Mutating a minibinder against a Chloroflexota cyclic nucleotide-binding domain protein, round by round

The target is a cyclic nucleotide-binding domain-containing protein from an unclassified Chloroflexota bacterium.

Target sequence: MAYEETLASVPLFSRLERSDLARLGKVVVPRKYPKGETIVQEGEQAVAFYVVVSGKVAVTKGGKTLNTMKPGGFFGDMALLDGYPRSASVSAVEDTECLVMTRWDFTAELRTNPTIALAMLPVLCKRIRELEGEEVR

Starting binder sequence: GEEEEEEAEKAEAERLWEAFSARADEWSDEVAELLERARRRRSPRAAARLFRIFDFFSEVLPEDVLEEAAAEILAGIQ

Structure prediction before any mutation:
Amino acid sequence: MAYEETLASVPLFSRLERSDLARLGKVVVPRKYPKGETIVQEGEQAVAFYVVVSGKVAVTKGGKTLNTMKPGGFFGDMALLDGYPRSASVSAVEDTECLVMTRWDFTAELRTNPTIALAMLPVLCKRIRELEGEEVR
Amino acid sequence: GEEEEEEAEKAEAERLWEAFSARADEWSDEVAELLERARRRRSPRAAARLFRIFDFFSEVLPEDVLEEAAAEILAGIQ
């Protein structure tokens, strides 16, 4: 199963070499969510990252839908690094399948192969600069 | 709302900075410079995000890899 291609589409992992993507691909778990199921709940401790493989999800905060995501969409990627509580809920608006990577599995992989962290740095730096741009304005 | 979140983010950044400062003997000059620049030059939100990322990496990465990471981040967020 070529989970590597799905992971490669995630910006945080887009600079990883193929061997590193294959390593991460071995620790993701496919999960199915029936229509209407809550996948992550606003305010809960963030313990996993998700990539939508099929179906569709809605991002909701305070009961209002902020966004929807189709296959290729992802959420919770920063939770792998900081583990902060979810800022929004995500639920399946139709039968949905996601690839799921827990923070624990990701951390274990980094301890075995720390150069993965170095490949993620350009993306992280870009995100920090984007936050700075918002603040400066 | 937003004021409470911004103050919470600023408090978090200060707390993380104090924790990193208490571990100063563990940091190379490059890592220390990165953290100080982030504290001085970034918004509380960006600083908190950077400190959280470094807190995570300091727990999982060897020191030489962490130093390389710090140097790359300094170059990238000048």
């Amino acid at each position: 199963m070529a989970y590597e291609e799905t992971l490669a589409s995630v910006p945080l992992f887009s600079r990883l070499e193929r061997s590193d993507l294959a390593r991460l691909g071995k620790v993701v778990v496919p999960r199915k969510y029936p229509k209407g199921e809550t996948i992550v709940q606003e305010g809960e401790q963030a313990v996993a990252f998700y990539v939508v493989v099929s179906g569709k999800v809605a991002v909701t905060k305070g009961g209002k839908t902020l966004n929807t995501m189709k296959p290729g969409g992802f959420f919770g990627d920063m939770a792998l690094l900081d583990g902060y509580p979810r800022s929004a809920s995500v639920s399946a608006v139709e039968d949905t399948e996601c690839l799921v990577m827990t923070r624990w599995d990701f951390t274990a992989e980094l301890r075995t192969n720390p150069t993965i962290a170095l490949a993620m740095l350009p993306v992280l730096c870009k995100r920090i600069r984007e936050l700075e741009g918002e603040e400066v304005r | 709302g937003e004021e409470e979140e911004e103050e919470a983010e600023k408090a978090e950044a200060e707390r993380l900075w104090e924790a990193f400062s208490a571990r100063a003997d563990e940091w190379s000059d490059e890592v220390a410079e990165l953290l100080e620049r982030a504290r001085r030059r970034r918004s509380p939100r960006a600083a908190a995000r950077l400190f959280r990322i470094f807190d995570f990496f300091s727990e999982v990465l060897p020191e030489d890899v962490l130093e390389e990471a710090a140097a790359e981040i300094l170059a990238g967020i000048q």

Every structure and every binding outcome below is computed; no measured affinity stands behind any of them.

1. The first mutation is Val60 to Lys. Val60 sits on the binder's third helix, where it packs against the target's Thr107, Leu110 and Arg111. Versus the running best, which is still the starting design, Val60 to Lys is predicted to bind worse. The model no longer settles on a confident placement, so there are no new contacts to read. A likely reason is charge: lysine brings a positive group close to the target's own Arg111, at a spot where valine was uncharged. Val60 stays.

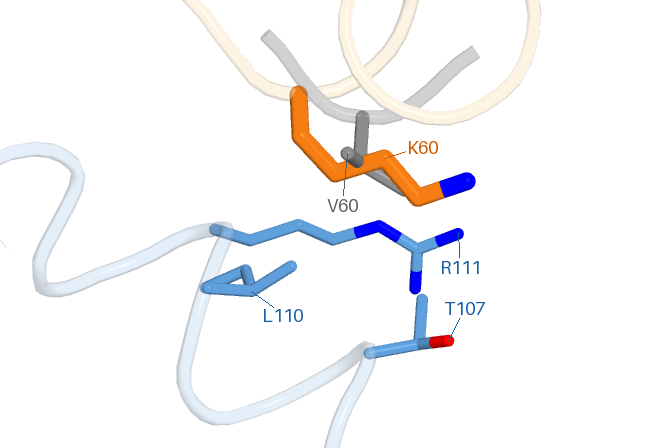
Close-up of Val60 to Lys, with the old side chain in gray, the new one in orange and the target's Thr107, Leu110 and Arg111 in blue. These views use one predicted model apiece and draw its polar contacts as dashes; the text follows the consensus of the predictions, so the two can differ.

2. Next is Phe56 to Thr, also on the third helix. Phe56 reaches into a cluster made by the target's Leu81, Phe106, Thr107 and Leu110. In terms of binding the target, Phe56 to Thr presumably makes the binder inferior to the running best. Again the model gives no pose worth trusting. Threonine is much smaller than phenylalanine and has no ring, so it probably leaves much of that cluster uncovered. The phenylalanine is kept.

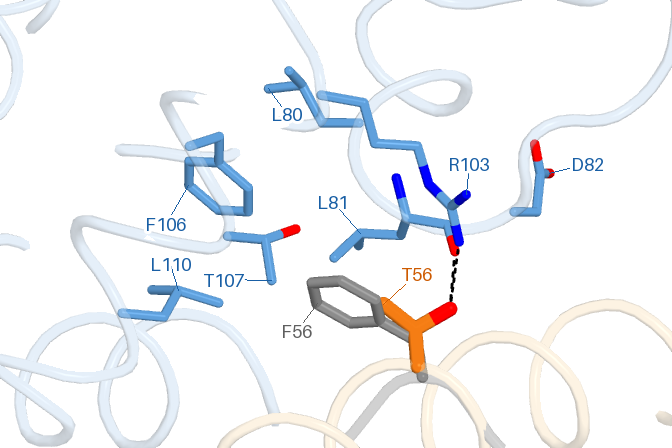
Close-up of Phe56 to Thr, with target residues including Leu81, Phe106, Thr107 and Leu110.

3. Round three moves to the fourth helix with Ala69 to Gly. Ala69 is at the margin of the interface, only just within reach of the target's Leu118 and Leu121. With Ala69 to Gly, the binder may well bind the target less avidly, according to the prediction. No confident placement comes back here either. So small a contact hardly accounts for the drop; glycine makes helices more flexible, and that may matter more. Ala69 remains.

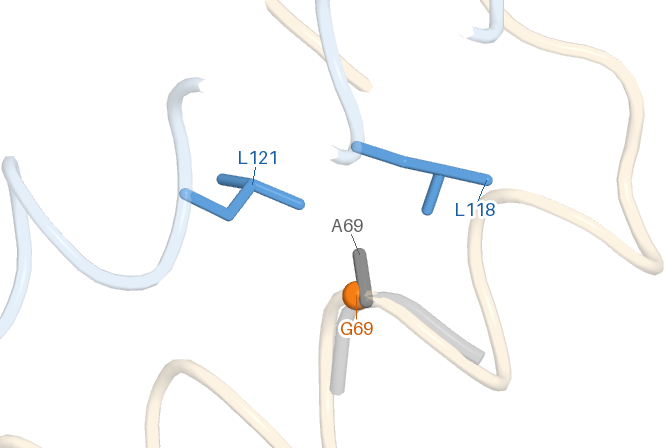
Close-up of Ala69 to Gly beside the target's Leu118 and Leu121.

4. Now Ile53 to Gly, back on the third helix. Ile53 packs on three greasy target residues: Met78, Leu81 and Leu124. The Ile53 to Gly variant is predicted to lose affinity for the target. The model can't place this one with confidence. Glycine has no side chain to offer those three residues, so the loss of hydrophobic contact is the simplest explanation, though added helix flexibility could contribute. Ile53 stays in the design.

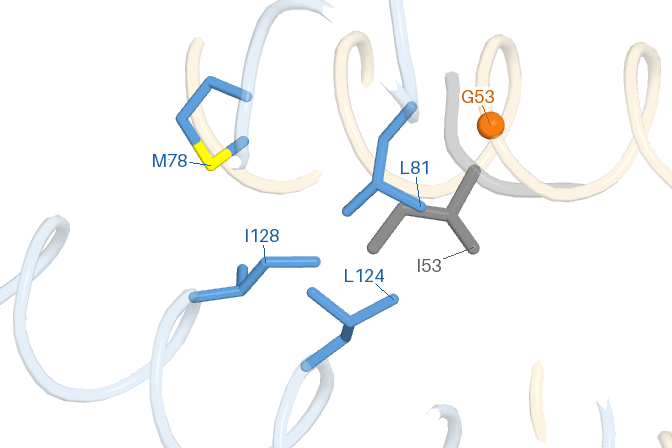
Close-up of Ile53 to Gly, with the target's Met78, Leu81, Leu124 and Ile128.

5. Ile77 to Leu is a mutation near the binder's C-terminal end, on the fourth helix. Ile77 grazes the target's Cys125, Ile128 and Arg129 without settling firmly on any of them. One would expect the Ile77 to Leu variant, compared with the running best, to bind the target much more tightly. In the model, Leu77 packs properly on Cys125 and Ile128. The two side chains are equally greasy and equal in size, so the difference is probably one of shape, with leucine better able to reach these neighbors. Leu77 is carried forward into the running best.

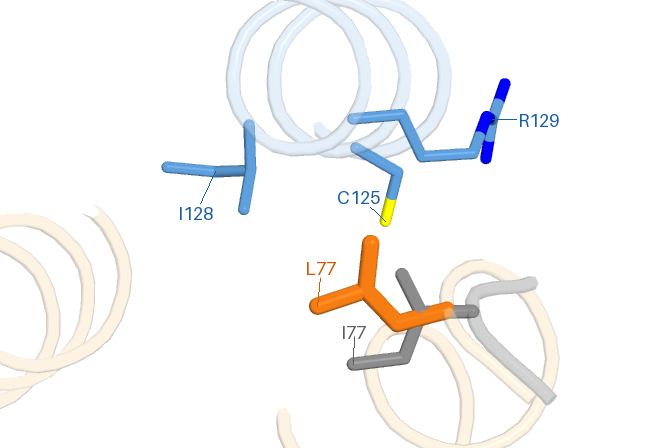
Close-up of Ile77 to Leu, with the target's Cys125, Ile128 and Arg129.

6. Pro62 to Ala comes next, in the loop between the third and fourth helices. Pro62 packs on a proline of the target, Pro114. Versus the running best, Pro62 to Ala is expected to bind worse. Ala62 has no lasting contact with the target. Alanine is smaller, and presumably too short to cover Pro114 as the proline ring did. Pro62 is retained.

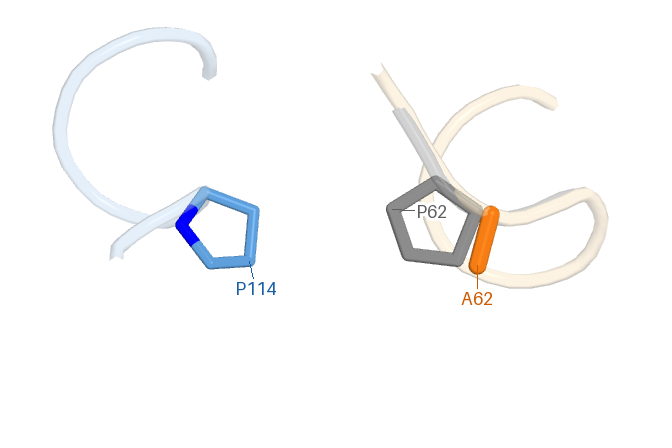
Close-up of Pro62 to Ala at the target's Pro114.

7. Phe56 returns, this time as Phe56 to His. The original side chain still covers the target's Leu81, Phe106, Thr107 and Leu110. In terms of binding the target, Phe56 to His presumably makes the binder inferior to the running best. His56 keeps its packing on Leu81 and Thr107 and adds hydrogen bonds to Arg103 and Thr107, but its contacts with Phe106 and Leu110 are gone. The new polar contacts apparently don't repay the lost greasy ones, since histidine is a smaller and more polar ring. Phe56 stays.

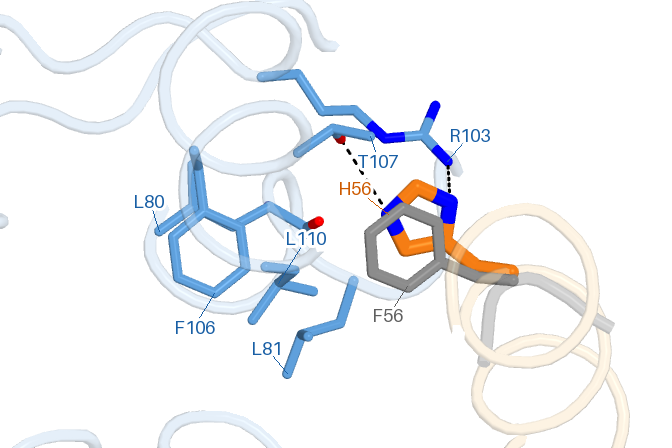
Close-up of Phe56 to His, with target residues including Leu81, Arg103, Phe106, Thr107 and Leu110.

8. Ala48 to Tyr is at the start of the third helix. Ala48 comes close to the target's Tyr84 but makes little of it. With Ala48 to Tyr, the binder may well bind the target far less avidly, if the prediction holds. No reliable pose emerges. Tyrosine is far bulkier than alanine, and there may simply be no room for it this close to the target. Ala48 is kept.

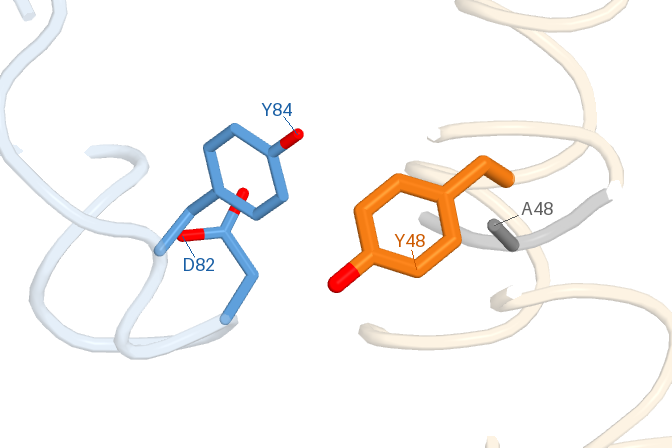
Close-up of Ala48 to Tyr near the target's Asp82 and Tyr84.

9. Arg41 to Ser changes the loop before the third helix. Arg41 makes only a slight contact with the target's Glu132, despite the opposite charges. The Arg41 to Ser variant is predicted to gain affinity for the target. Ser41 hydrogen-bonds to Glu132, the binder's Arg37 now forms a salt bridge with that same glutamate, and Ser43 packs on Glu135. One less welcome change is that the binder's Glu6 comes near Glu135, a like charge. The short polar serine may suit Glu132 while leaving the charge pairing to Arg37. Ser41 joins Leu77 in the running best.

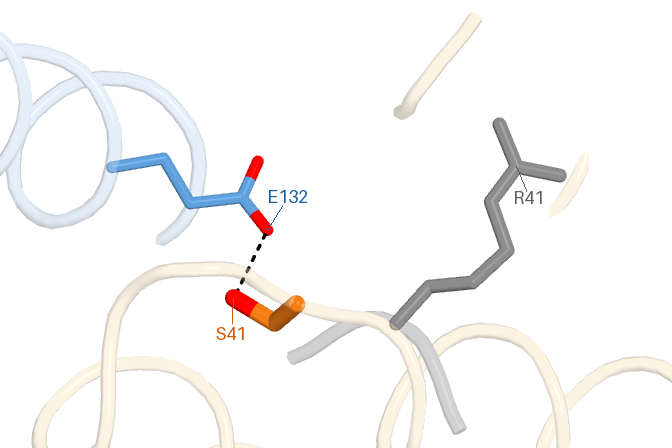
Close-up of Arg41 to Ser at the target's Glu132.

10. Ala46 to Tyr is on the third helix, where Ala46 packs on the target's Leu131 and Glu132. One would expect the Ala46 to Tyr variant, compared with the running best, to bind the target much more weakly. Tyr46 packs on Ile128 and Glu132 but not Leu131. Around it, Ser41 drops its hydrogen bond to Glu132 and Leu50 comes off Ile128, although Ile53 now touches Ile128 and the Glu6 to Glu135 clash of charges disappears. The bulk of tyrosine probably pushes its neighbors out of place. Ala46 stays.

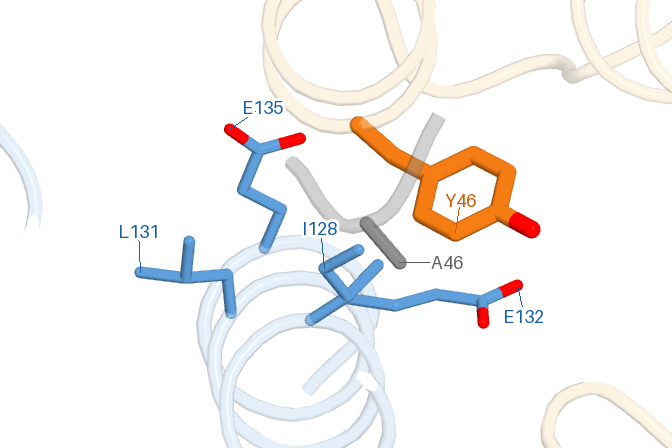
Close-up of Ala46 to Tyr, with the target's Ile128, Leu131, Glu132 and Glu135.

11. Another mutation at the same aromatic position follows: Phe56 to Tyr. In the running best, Phe56 packs on the target's Leu81, Phe106 and Leu110. Versus the running best, Phe56 to Tyr is predicted to bind about equally well. Tyr56 holds all three of those contacts, adds packing on Arg103 and Thr107, and hydrogen-bonds to Thr107; Ile53 also picks up Leu81 and Asp82. Tyrosine keeps the large ring, which likely explains why nothing is lost, but the extra contacts bring no predicted gain. The running best keeps Phe56.

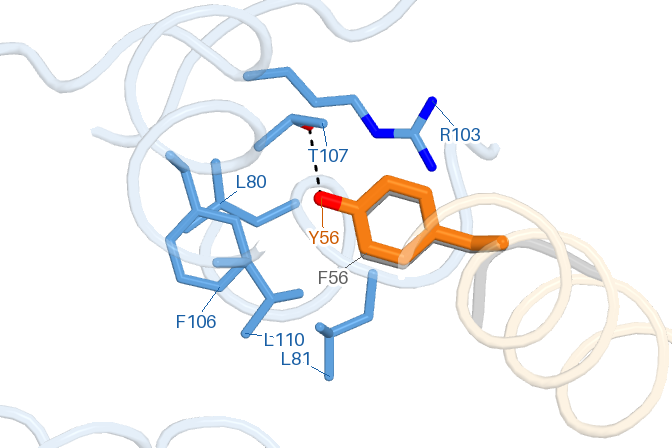
Close-up of Phe56 to Tyr, with target residues including Leu81, Arg103, Phe106, Thr107 and Leu110.

12. Leu16 to Asn is on the first helix, and Leu16 has no steady contact with the target. In terms of binding the target, Leu16 to Asn presumably makes the binder far inferior to the running best. That is despite a new hydrogen bond from Asn16 to the target's Tyr84 and new packing of Ile53 on Leu81. Elsewhere, Arg37 loses its salt bridge with Glu132 and Leu61 comes off Leu110, while Glu6 moves away from Glu135. These shifts don't clearly explain so large a drop. Perhaps the greasy leucine matters to the binder's own fold, but the contacts can't show that. Leu16 is kept.

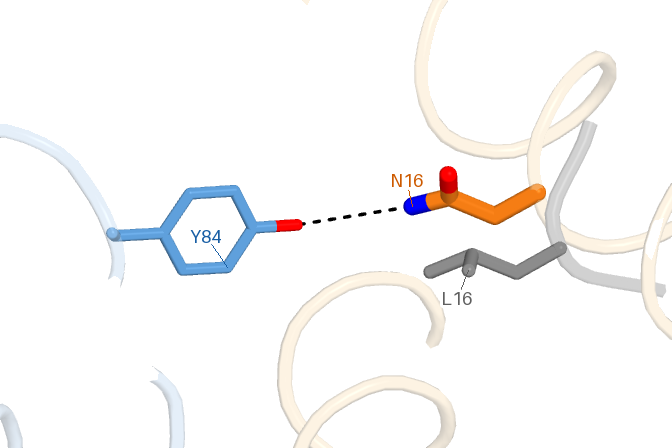
Close-up of Leu16 to Asn near the target's Tyr84.

13. Phe57 to Arg is one step along from Phe56 on the third helix. Phe57 sits among the target's Leu81, Ala117, Met120, Leu121 and Leu124. With Phe57 to Arg, the binder may well bind the target far less avidly, by the model's reckoning. The complex can't be placed with confidence. All five neighbors are nonpolar, so a charged arginine probably has nothing there to pair with. Phe57 remains.

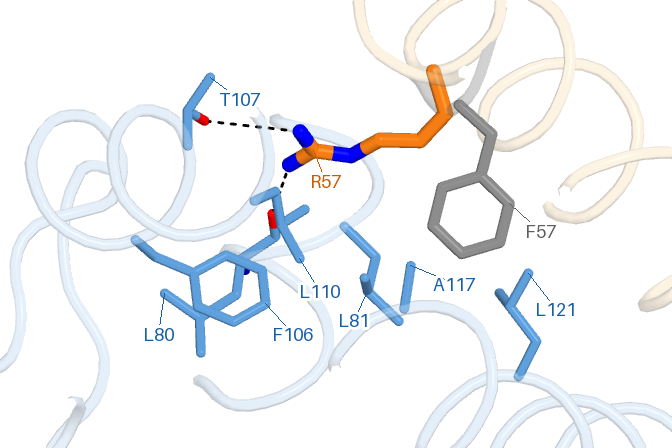
Close-up of Phe57 to Arg, with target residues including Leu81, Ala117 and Leu121.

14. Phe56 to Ala tests that position once more, replacing the ring that packs on the target's Leu81, Phe106 and Leu110. The Phe56 to Ala variant is predicted to lose a great deal of affinity for the target. The model finds no confident pose to inspect. Alanine is too small to fill the space of a phenylalanine, which fits the earlier results here: threonine and histidine are also predicted to be worse, while tyrosine holds level. Phe56 stays put.

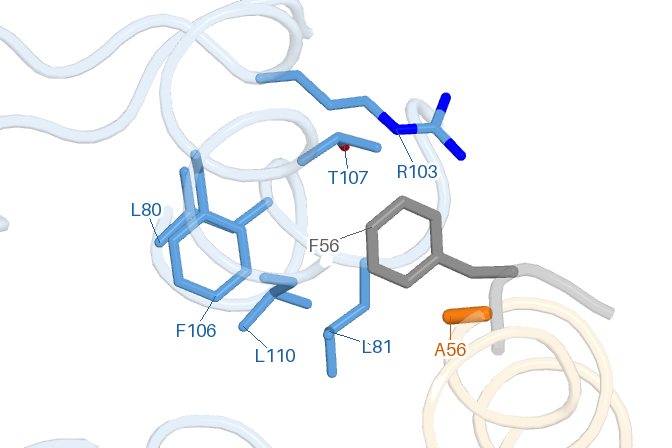
Close-up of Phe56 to Ala, with target residues including Leu81, Phe106 and Leu110.

15. Arg49 to Leu is on the third helix. In the running best, Arg49 lies against the target's Met78, Ile128 and Leu131. One would expect the Arg49 to Leu variant, compared with the running best, to bind the target about as tightly. Leu49 packs on Ile128 and Leu131 but no longer on Met78, and Leu61 loses Leu110. Leucine can cover greasy neighbors without a charge, which may be why the change costs so little. With no predicted gain, Arg49 stays.

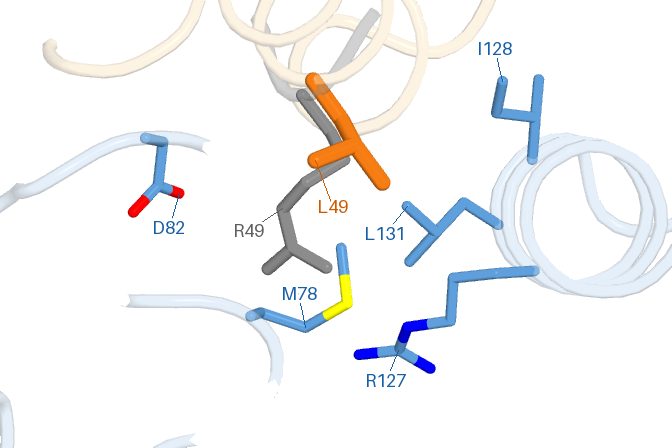
Close-up of Arg49 to Leu, with target residues including Met78, Ile128 and Leu131.

16. Phe54 to Ile changes a third-helix residue that has no steady contact with the target. Versus the running best, Phe54 to Ile is predicted to bind better. Ile54 doesn't touch the target either; what changes is next door, where Ile53 now packs on Leu81 and Asp82. Those same two contacts appear with Phe56 to Tyr, without any predicted gain, so they don't settle the matter. The contacts leave this improvement unexplained. Ile54 is carried forward with Leu77 and Ser41.

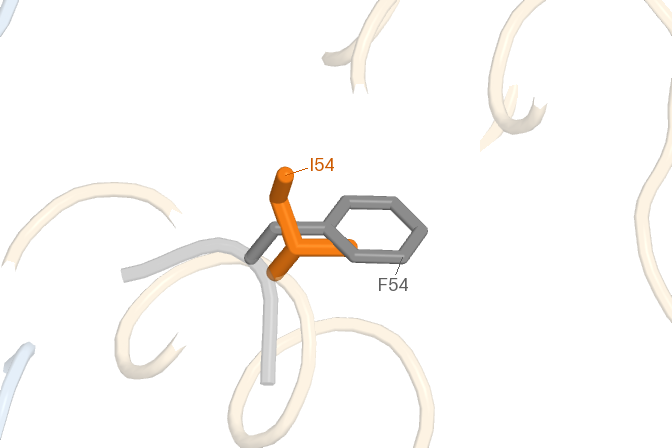
Close-up of Phe54 to Ile, where no target residue is close enough to be drawn.

17. Glu5 to Thr is on the first helix. Glu5 forms a salt bridge with the target's Lys61, but it also sits near the target's Glu42, a like charge. In terms of binding the target, Glu5 to Thr presumably leaves the binder roughly on par with the running best. Thr5 makes no steady contact with the target. Losing an attraction and a repulsion together may roughly cancel out. Glu5 is kept.

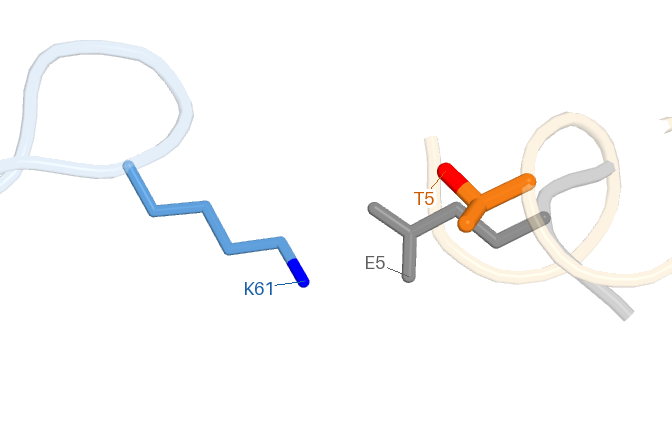
Close-up of Glu5 to Thr near the target's Lys61.

The overall best is therefore the design carrying Ile77 to Leu, Arg41 to Ser and Phe54 to Ile, predicted to bind far better than the starting binder.

Final binder sequence: GEEEEEEAEKAEAERLWEAFSARADEWSDEVAELLERARRSRSPRAAARLFRIIDFFSEVLPEDVLEEAAAEILAGLQ

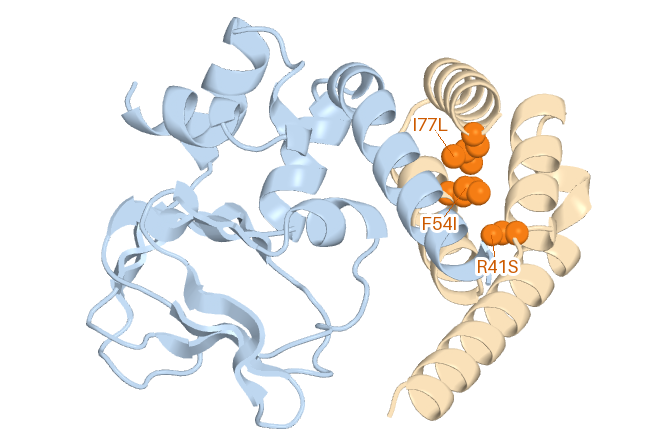
The whole final complex, with the target in pale blue, the binder in pale orange and the side chains that differ from the start as orange spheres.

What does this target want from a binder? The predictions favor a greasy core on the third helix. Position 56 needs a large, mostly nonpolar ring: phenylalanine and tyrosine come out level, while histidine, threonine and alanine all fall behind. Phe57 and Ile53 face nonpolar target residues and should stay hydrophobic; arginine at 57 and glycine at 53 are both predicted to hurt. Val60 is best left uncharged beside Arg111, and Pro62 is worth keeping against Pro114.

On the fourth helix, leucine at 77 is favored for packing on Cys125 and Ile128, and Ala69 is better not turned into glycine.

The target's acidic end, around Glu132 and Glu135, favors short polar or positive side chains, such as Ser41 and Arg37. Small residues belong at 46 and 48, where tyrosine is predicted to do serious harm. Positions 5 and 49 look tolerant, at least to the one mutation tried at each.

Finally, residues away from the target still count. Leu16 and position 54 change the predicted binding without the contacts saying why, so treat those two as observations rather than rules. An added hydrogen bond is no guarantee either: His56, Tyr56 and Asn16 all gain one, and none is predicted to improve the binder.